# Designing a minibinder against a Rieske domain

The target is a Rieske domain-containing protein from a Deltaproteobacteria bacterium. Every structure and outcome here is computed, and none comes from a binding measurement.

Target: MSIWGSRRSASFTITGRSTSTSSAVGRRTAVPDPGPDAELRWVDVPIEIPAEGQVATFEVGDLALLLCNAAGTPYVLHDQCPHVRVSMAGALIRGTLLECPLHGGLMDVRDGSPQGMPIRRPGTCYAVRSEGDALQVAVPA

Starting binder, 79 residues: PRREMERELRRVRPSVPPRSARRFEALMRNGLRNGRSAARSPEDRDILREIYRVARGFADELGVSERARPLFRILERFL

Folding the sequences together gives this model.
């Protein structure tokens, strides 16, 4: 269960819900401003965007990341299957659905939401932006 | 072991249906990654065993188990 708070947790801080999209009225609705430990920094993605429907791995420090090309749009996820702690290198994407190569679990690359067993927990997403000709990803500082 | 894995993957690739090649190669590369740390990480050894099991089943389904034997021998060094 992810809640926003004082820790720098990739899933808590980085998921699209914890910034603007998680302002939905549901559960614990309004999120207090995260403290300084939620700070992010933008870094250049050091690899080329893979072909549509494909993924490529890269690292920022010790953080293993997965660059996904879903229907022409780049997304970045933590490179760890939410079901079993393995790299999702070699995964294929159909539309916005990523299929983990180990057991075939499905996840939406846009928000990490589970879309097919055995994935039952969301993956972690990282914000992406284009800055001039560079693609950048927001990672914990 | 990485160069050896990549050489053997190139040798087997023509025998693997194109739609299956990316997954097969991903399983092998994940297996090697976990194998290289398996001696110091019981969790990574358990993950390697699972990857090996899944990869063997996939190779059987594809009909390439004999051709892929050298790939599995690489992983078996760590089991």
């Amino acid at each position: 269960m992810s809640i926003w708070g004082s820790r720098r947790s990739a899933s808590f801080t980085i998921t699209g819900r914890s910034t603007s999209t998680s302002s939905a009225v549901g559960r614990r609705t309004a999120v207090p401003d995260p403290g300084p430990d939620a700070e992010l920094r933008w870094v250049d993605v050091p690899i080329e965007i893979p072909a549509e429907g494909q993924v490529a791995t890269f690292e920022v420090g010790d953080l293993a990341l997965l660059l996904c090309n879903a229907a022409g749009t780049p997304y970045v996820l933590h490179d760890q299957c939410p079901h079993v702690r393995v790299s999702m290198a070699g995964a294929l994407i159909r539309g916005t659905l990523l299929e983990c190569p180990l057991h075939g679990g499905l996840m939406d690359v846009r928000d990490g939401s589970p879309q097919g067993m055995p994935i039952r927990r969301p993956g972690t997403c990282y914000a992406v932006r284009s800055e001039g000709d560079a693609l950048q990803v927001a990672v914990p500082a | 072991p990485r160069r050896e894995m990549e050489r053997e993957l190139r040798r087997v690739r023509p025998s693997v249906p194109p739609r299956s090649a990316r997954r097969f190669e991903a399983l092998m590369r994940n297996g090697l990654r976990n194998g290289r740390s398996a001696a110091r990480s019981p969790e990574d050894r358990d993950i390697l065993r699972e990857i090996y099991r899944v990869a063997r089943g996939f190779a059987d389904e594809l009909g390439v188990s004999e051709r892929a034997r050298p790939l599995f021998r690489i992983l078996e060094r760590f089991l």

The target's site comprises the loop residues Val84 to Gly90 and Pro101 to His103, plus Gln54 and Leu92 on strands. The helical binder faces it with helices 2 and 3. Each step changes the working design, the best binder so far.

## Step 1

Problem: Is A26L+R33Q+R53W predicted to make this a weaker binder?

Solution: Yes, far weaker, and the variant cannot be placed reliably. Binder Ala26 rests against target Pro101, while Arg33 and Arg53 offer little contact. Leucine may fit poorly at 26, but no change is tested alone.

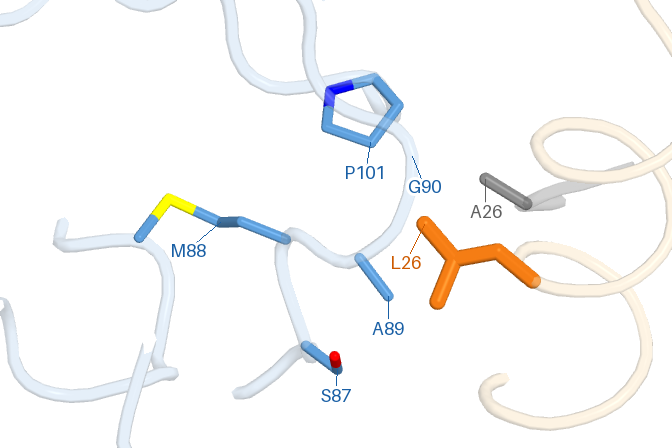
A26L near target Ser87 to Gly90 and Pro101, with the old side chain gray, the new one orange and target residues blue. Here and below, any dashes link polar atoms that lie close in one sampled model; a bond that most other predictions lack is treated as absent in the text.

## Step 2

Problem: How would E6R+R33K+G57R+D60G change modelled engagement with the target?

Solution: It weakens engagement greatly, leaving the pose uncertain. Of these binder residues only Arg33 reaches the target, grazing its Asp79 and Ser87, so contacts do not explain the loss.

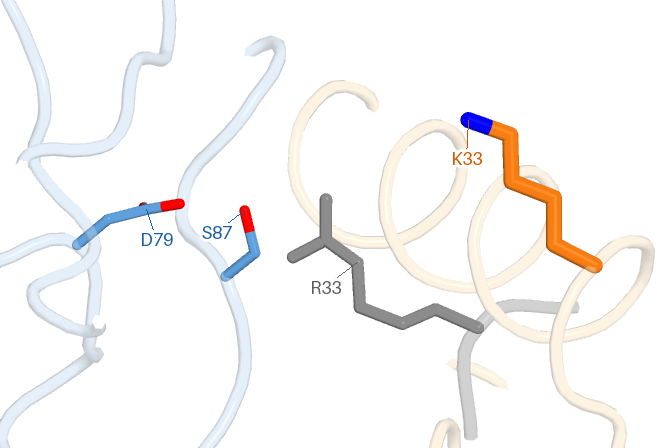
R33K, overlaid on the earlier pose, near target Asp79 and Ser87.

## Step 3

Problem: True or false: R67L would boost predicted affinity.

Solution: False; it falls sharply, and no dependable pose emerges. Binder Arg67, on helix 4, has no lasting target contact, so the effect may be indirect, perhaps through the fold.

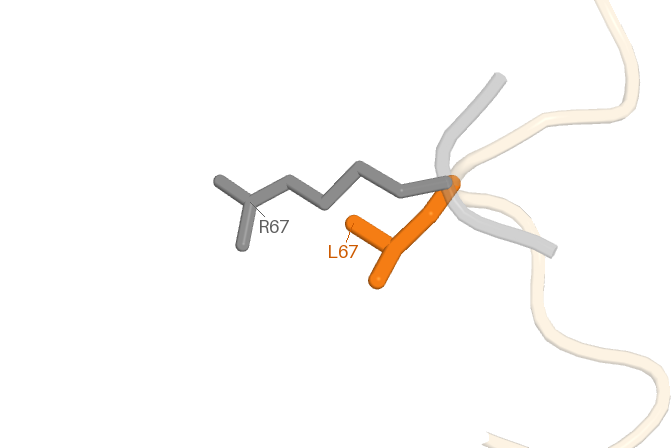
R67L, overlaid on the earlier pose, with no target residue close enough to draw.

## Step 4

Problem: Is R23H+L27A+E43M+V54L expected to weaken binding?

Solution: Yes, greatly, and the placement becomes doubtful. Binder Arg23 hydrogen-bonds to the backbone of target Pro101 and Leu102, binder Leu27 and Val54 flank that leucine, and binder Glu43 forms a salt bridge with target Arg85. Shorter side chains at 23 and 27 plausibly fall short, and methionine lacks the bridge's charge.

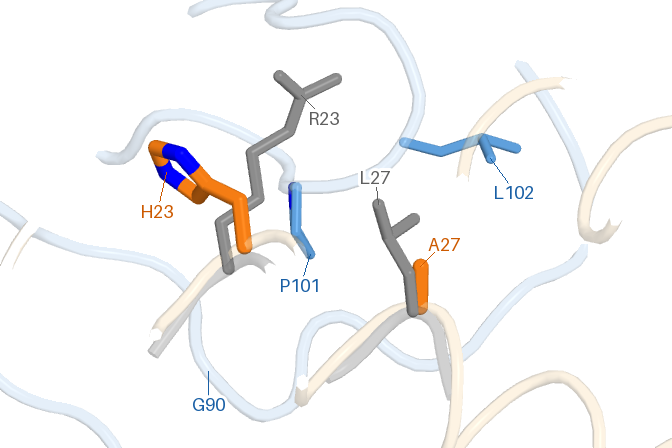
R23H+L27A, overlaid on the earlier pose, near target Gly90, Pro101 and Leu102.

## Step 5

Problem: How would R22Q+R33F+E50A change predicted engagement?

Solution: It drops steeply, with no trustworthy pose. In the working design, Arg22 hydrogen-bonds to target Gln54, and Glu50 to target His103. Alanine cannot make the latter bond, which may contribute.

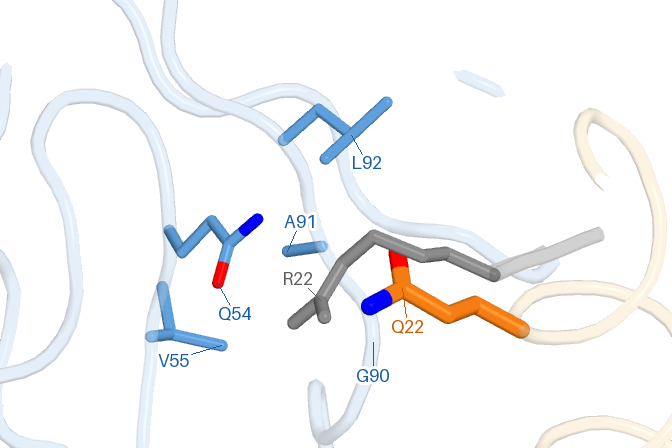
R22Q near target Gln54, Gly90 and Leu92.

## Step 6

Problem: True or false: E43W+I47L+E50D would raise computed affinity.

Solution: False; it goes down. Binder Trp43 leans on target Arg85 but forfeits the salt bridge. Binder Leu47 keeps target Val84 and trades Arg85 for Val86, while binder Asp50 preserves the bond to target His103. Binder Ile51 gains contact with target Leu102, but binder Arg22 loses its bond to target Gln54, and binder Asn30 its packing against target Ser87.

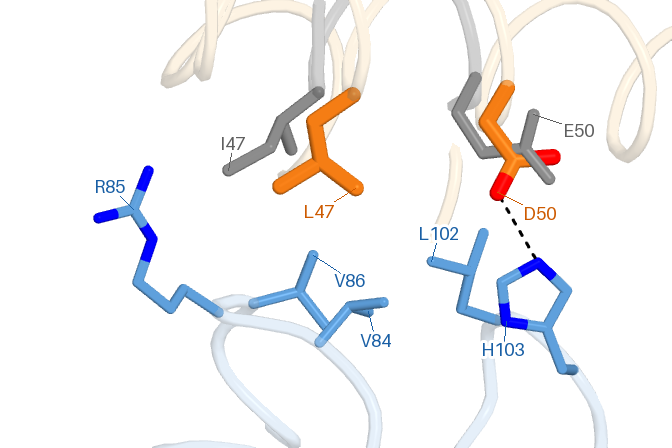
I47L+E50D near target Val84 to Val86, Leu102 and His103.

## Step 7

Problem: Does R33Q+E43D+I47Q make a weaker binder in the model?

Solution: Yes, much weaker. Binder Asp43 retains the bridge to target Arg85, and binder Gln33 remains peripheral. Polar Gln47 loses target Val84, suggesting that this spot prefers a hydrophobic partner. The bond from binder Arg22 to target Gln54 also disappears.

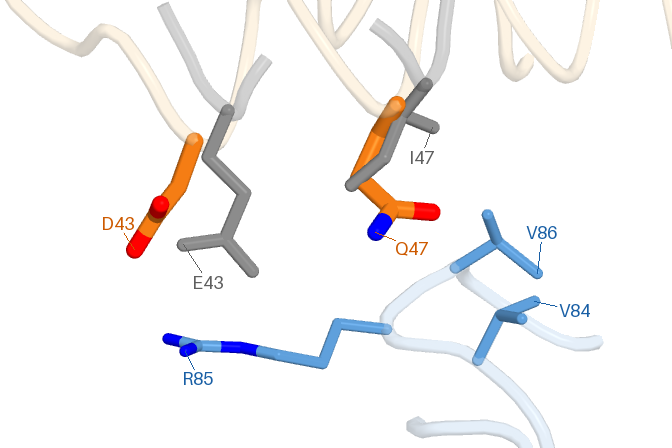
I47Q+E43D near target Val84, Arg85 and Val86.

## Step 8

Problem: How would R22Y+N30Q+V54E affect expected engagement?

Solution: It weakens markedly, and the pose is unresolved. The changes replace the binder's Arg22, partner of target Gln54, and lengthen its Asn30, which bonds to the backbone of target Ser87. Binder Glu54 also brings charge where valine meets hydrophobic target Leu102, a likely mismatch.

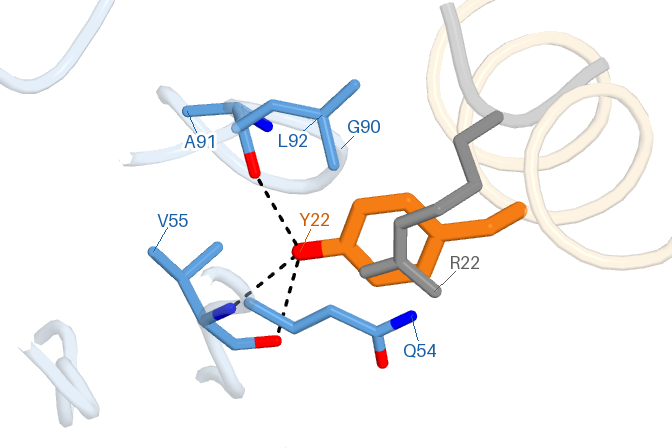
R22Y near target Gln54, Gly90 and Leu92.

## Step 9

Problem: True or false: A26V+N30Q+E43D+R53E would improve predicted affinity.

Solution: False; it falls a long way, without a credible pose. Branched valine at binder position 26 may sit awkwardly by target Pro101, and glutamine at 30 may overshoot target Ser87. Neither cause is isolated.

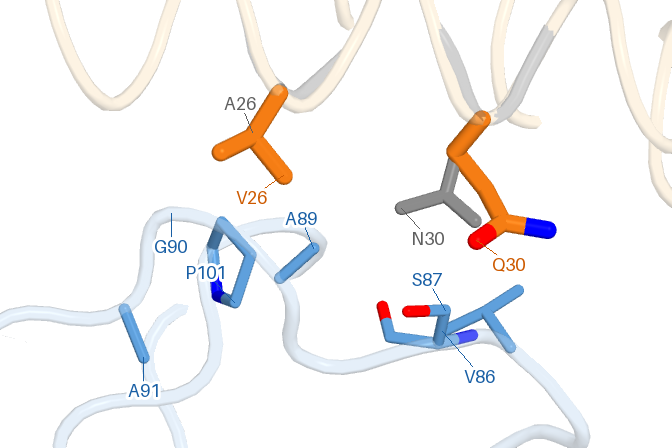
A26V+N30Q, overlaid on the earlier pose, near target Val86, Ser87 and Pro101.

## Step 10

Problem: Is R33V+E43A+I51L+R53F predicted to weaken binding?

Solution: Yes, severely, and the binder's position is uncertain. Alanine at binder position 43 cannot pair with target Arg85. The other replaced residues make faint contacts at most, such as binder Ile51 brushing target Val86 and Leu102.

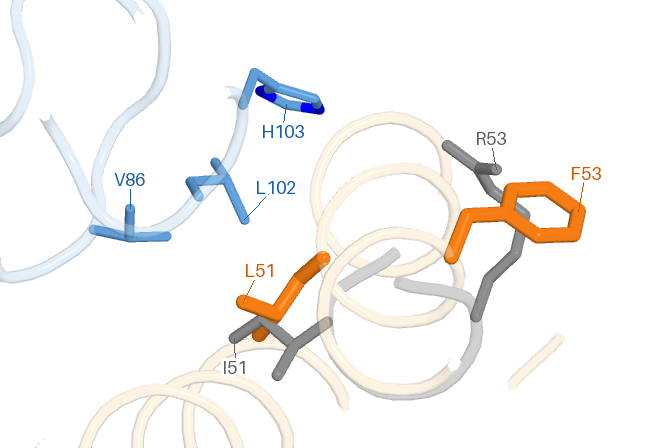
I51L+R53F near target Val86, Leu102 and His103.

## Step 11

Problem: How would R33K+L48F+I51V change modelled engagement?

Solution: It strengthens engagement, and this becomes the working design. Binder Val51 settles against target Leu102, which isoleucine only brushes, so the smaller hydrophobic group may fit better. Binder Lys33 skims target Ser87, and binder Phe48, like the leucine it replaces, has no stable target contact. The credit cannot be divided.

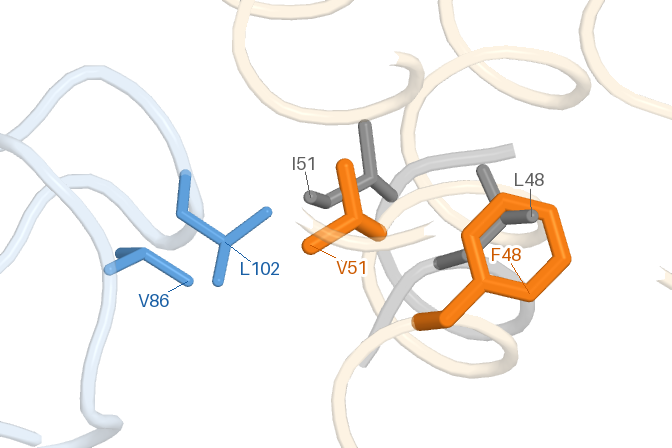
I51V+L48F near target Val86 and Leu102.

## Step 12

Problem: True or false: N34F would boost predicted affinity.

Solution: True, affinity goes up, and the change is kept. Binder Asn34 hardly reaches target Arg85 and Val86, whereas phenylalanine lies against both. Its ring probably covers the valine and the arginine's nonpolar stem. Binder Asn30 also gains contact with target Val86. Here the gain belongs to a single change.

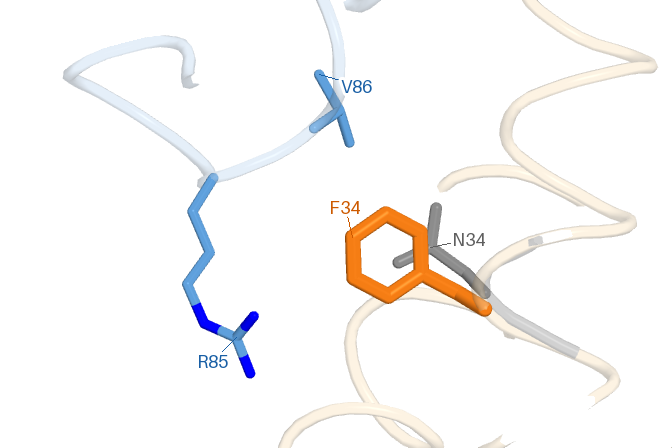
N34F near target Arg85 and Val86.

## Step 13

Problem: Is A26W+N30I+E43Q+I47L expected to make a weaker binder?

Solution: Yes, far weaker. Binder Trp26 spreads across both target loops, and binder Arg22 gains a bond to the backbone of target Ala89. However, binder Ile30 loses the bond to target Ser87, and binder Leu47 shifts from target Val84 and Arg85 to Val86. Target Arg85 loses binder residues 34, 43 and 44, including the salt bridges, and target Leu102 loses binder Leu27. The bulky ring may displace its neighbors.

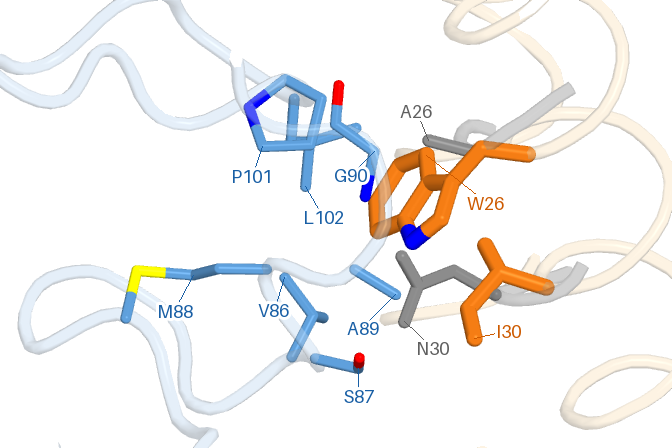
A26W+N30I near target Val86 to Gly90, Pro101 and Leu102.

## Step 14

Problem: How would F24L+A26N+R36Q+D60R change computed engagement?

Solution: It strengthens engagement, and all four changes carry forward. Binder Asn26 keeps alanine's contact with target Pro101 and adds hydrogen bonds to the backbone of target Ser87 and Ala89. Binder Arg19 now rests on target Leu92. The other changed positions have no persistent target contact, so the compact amide is the likeliest contributor, though it is not tested alone.

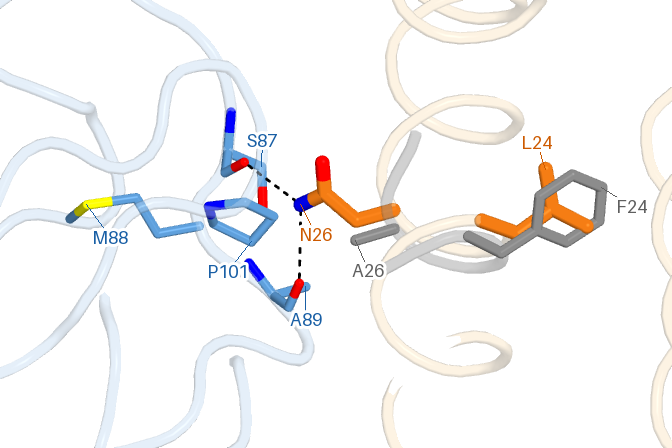
A26N+F24L near target Ser87, Ala89 and Pro101.

## Step 15

Problem: True or false: R22A+F34V+I47T would raise expected affinity.

Solution: False; it drops sharply. In the working design, Arg22 lies against target Gly90 and Leu92, Phe34 against target Arg85 and Val86, and Ile47 against target Val84 and Arg85. Each smaller replacement makes only glancing contact, so lost packing is the probable cause.

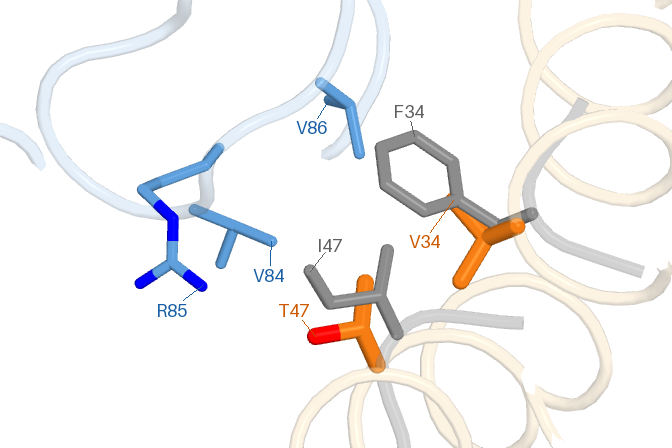
I47T+F34V near target Val84, Arg85 and Val86.

## Step 16

Problem: Does N26S+D44E+I47L weaken predicted binding?

Solution: Yes, greatly. Binder Ser26 keeps the backbone bond to target Ala89 but loses the one to Ser87. Binder Glu44 preserves aspartate's bridge to target Arg85, while binder Leu47 loses target Val84. Length and branching seem to matter even among similar side chains.

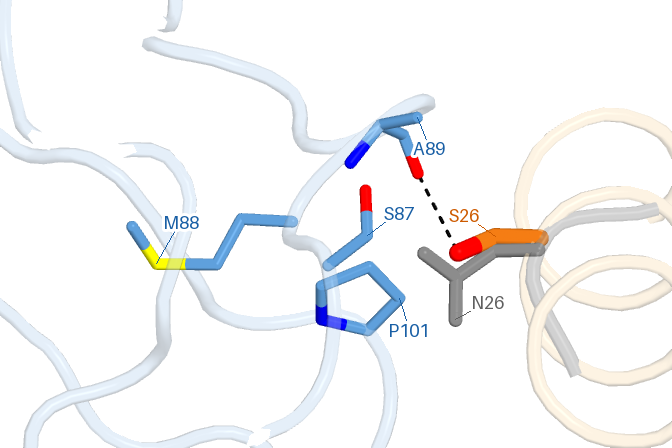
N26S near target Ser87, Ala89 and Pro101.

## Step 17

Problem: How would R23L+N30Q+F34K+E50Q change modelled engagement?

Solution: It weakens greatly, and the binder adopts a different pose. Binder Leu23 now meets target Leu92 and Glu99, and binder Lys34 grazes target Gln115. Binder Gln30 bonds to the backbone of target Gly104 and Met117, and binder Gln50 to target Thr96 and Asp108. These contacts apparently cannot replace the original hydrogen bonds and aromatic packing.

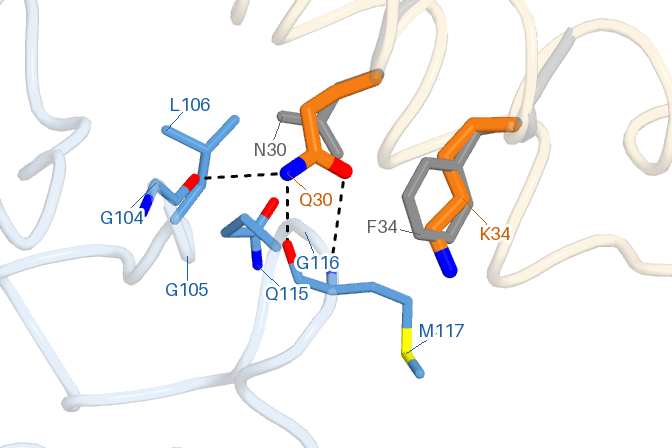
N30Q+F34K, with the two binders superimposed, near target Gly104, Leu106 and Gln115 to Met117.

## What this target wants

The best design combines steps 11, 12 and 14. It is predicted to bind far better than the starting binder, with a confidently modelled interface.

Final sequence: PRREMERELRRVRPSVPPRSARRLENLMRNGLKFGQSAARSPEDRDIFREVYRVARGFARELGVSERARPLFRILERFL

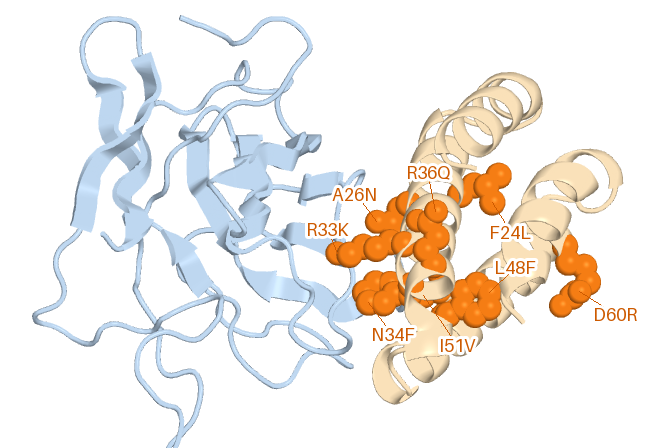
The final complex, with the target pale blue, the binder pale orange and side chains differing from the start as orange spheres.

The predictions favor polar binder residues that reach the target's loop backbone: Arg23 for Pro101 and Leu102, Asn26 for Ser87 and Ala89, and Asn30 for Ser87. They also favor acidic binder residues at 43 and 44 facing target Arg85, and Glu50 facing target His103.

Close packing completes the modelled interface. Binder Phe34 and Ile47 cover target Val84 to Val86, and binder Leu27, Val51 and Val54 surround target Leu102. The long side chains of binder Arg19 and Arg22 reach target Leu92. Only Phe34 has its benefit shown in isolation.

The predictions disfavor variants with hydrophobic bulk at binder position 26, smaller side chains at 22 or 34, no charge at 43, or replacements for Asn30 or Ile47, although these all come with other changes. Positions away from the interface also need care, since R67L alone causes a large predicted loss.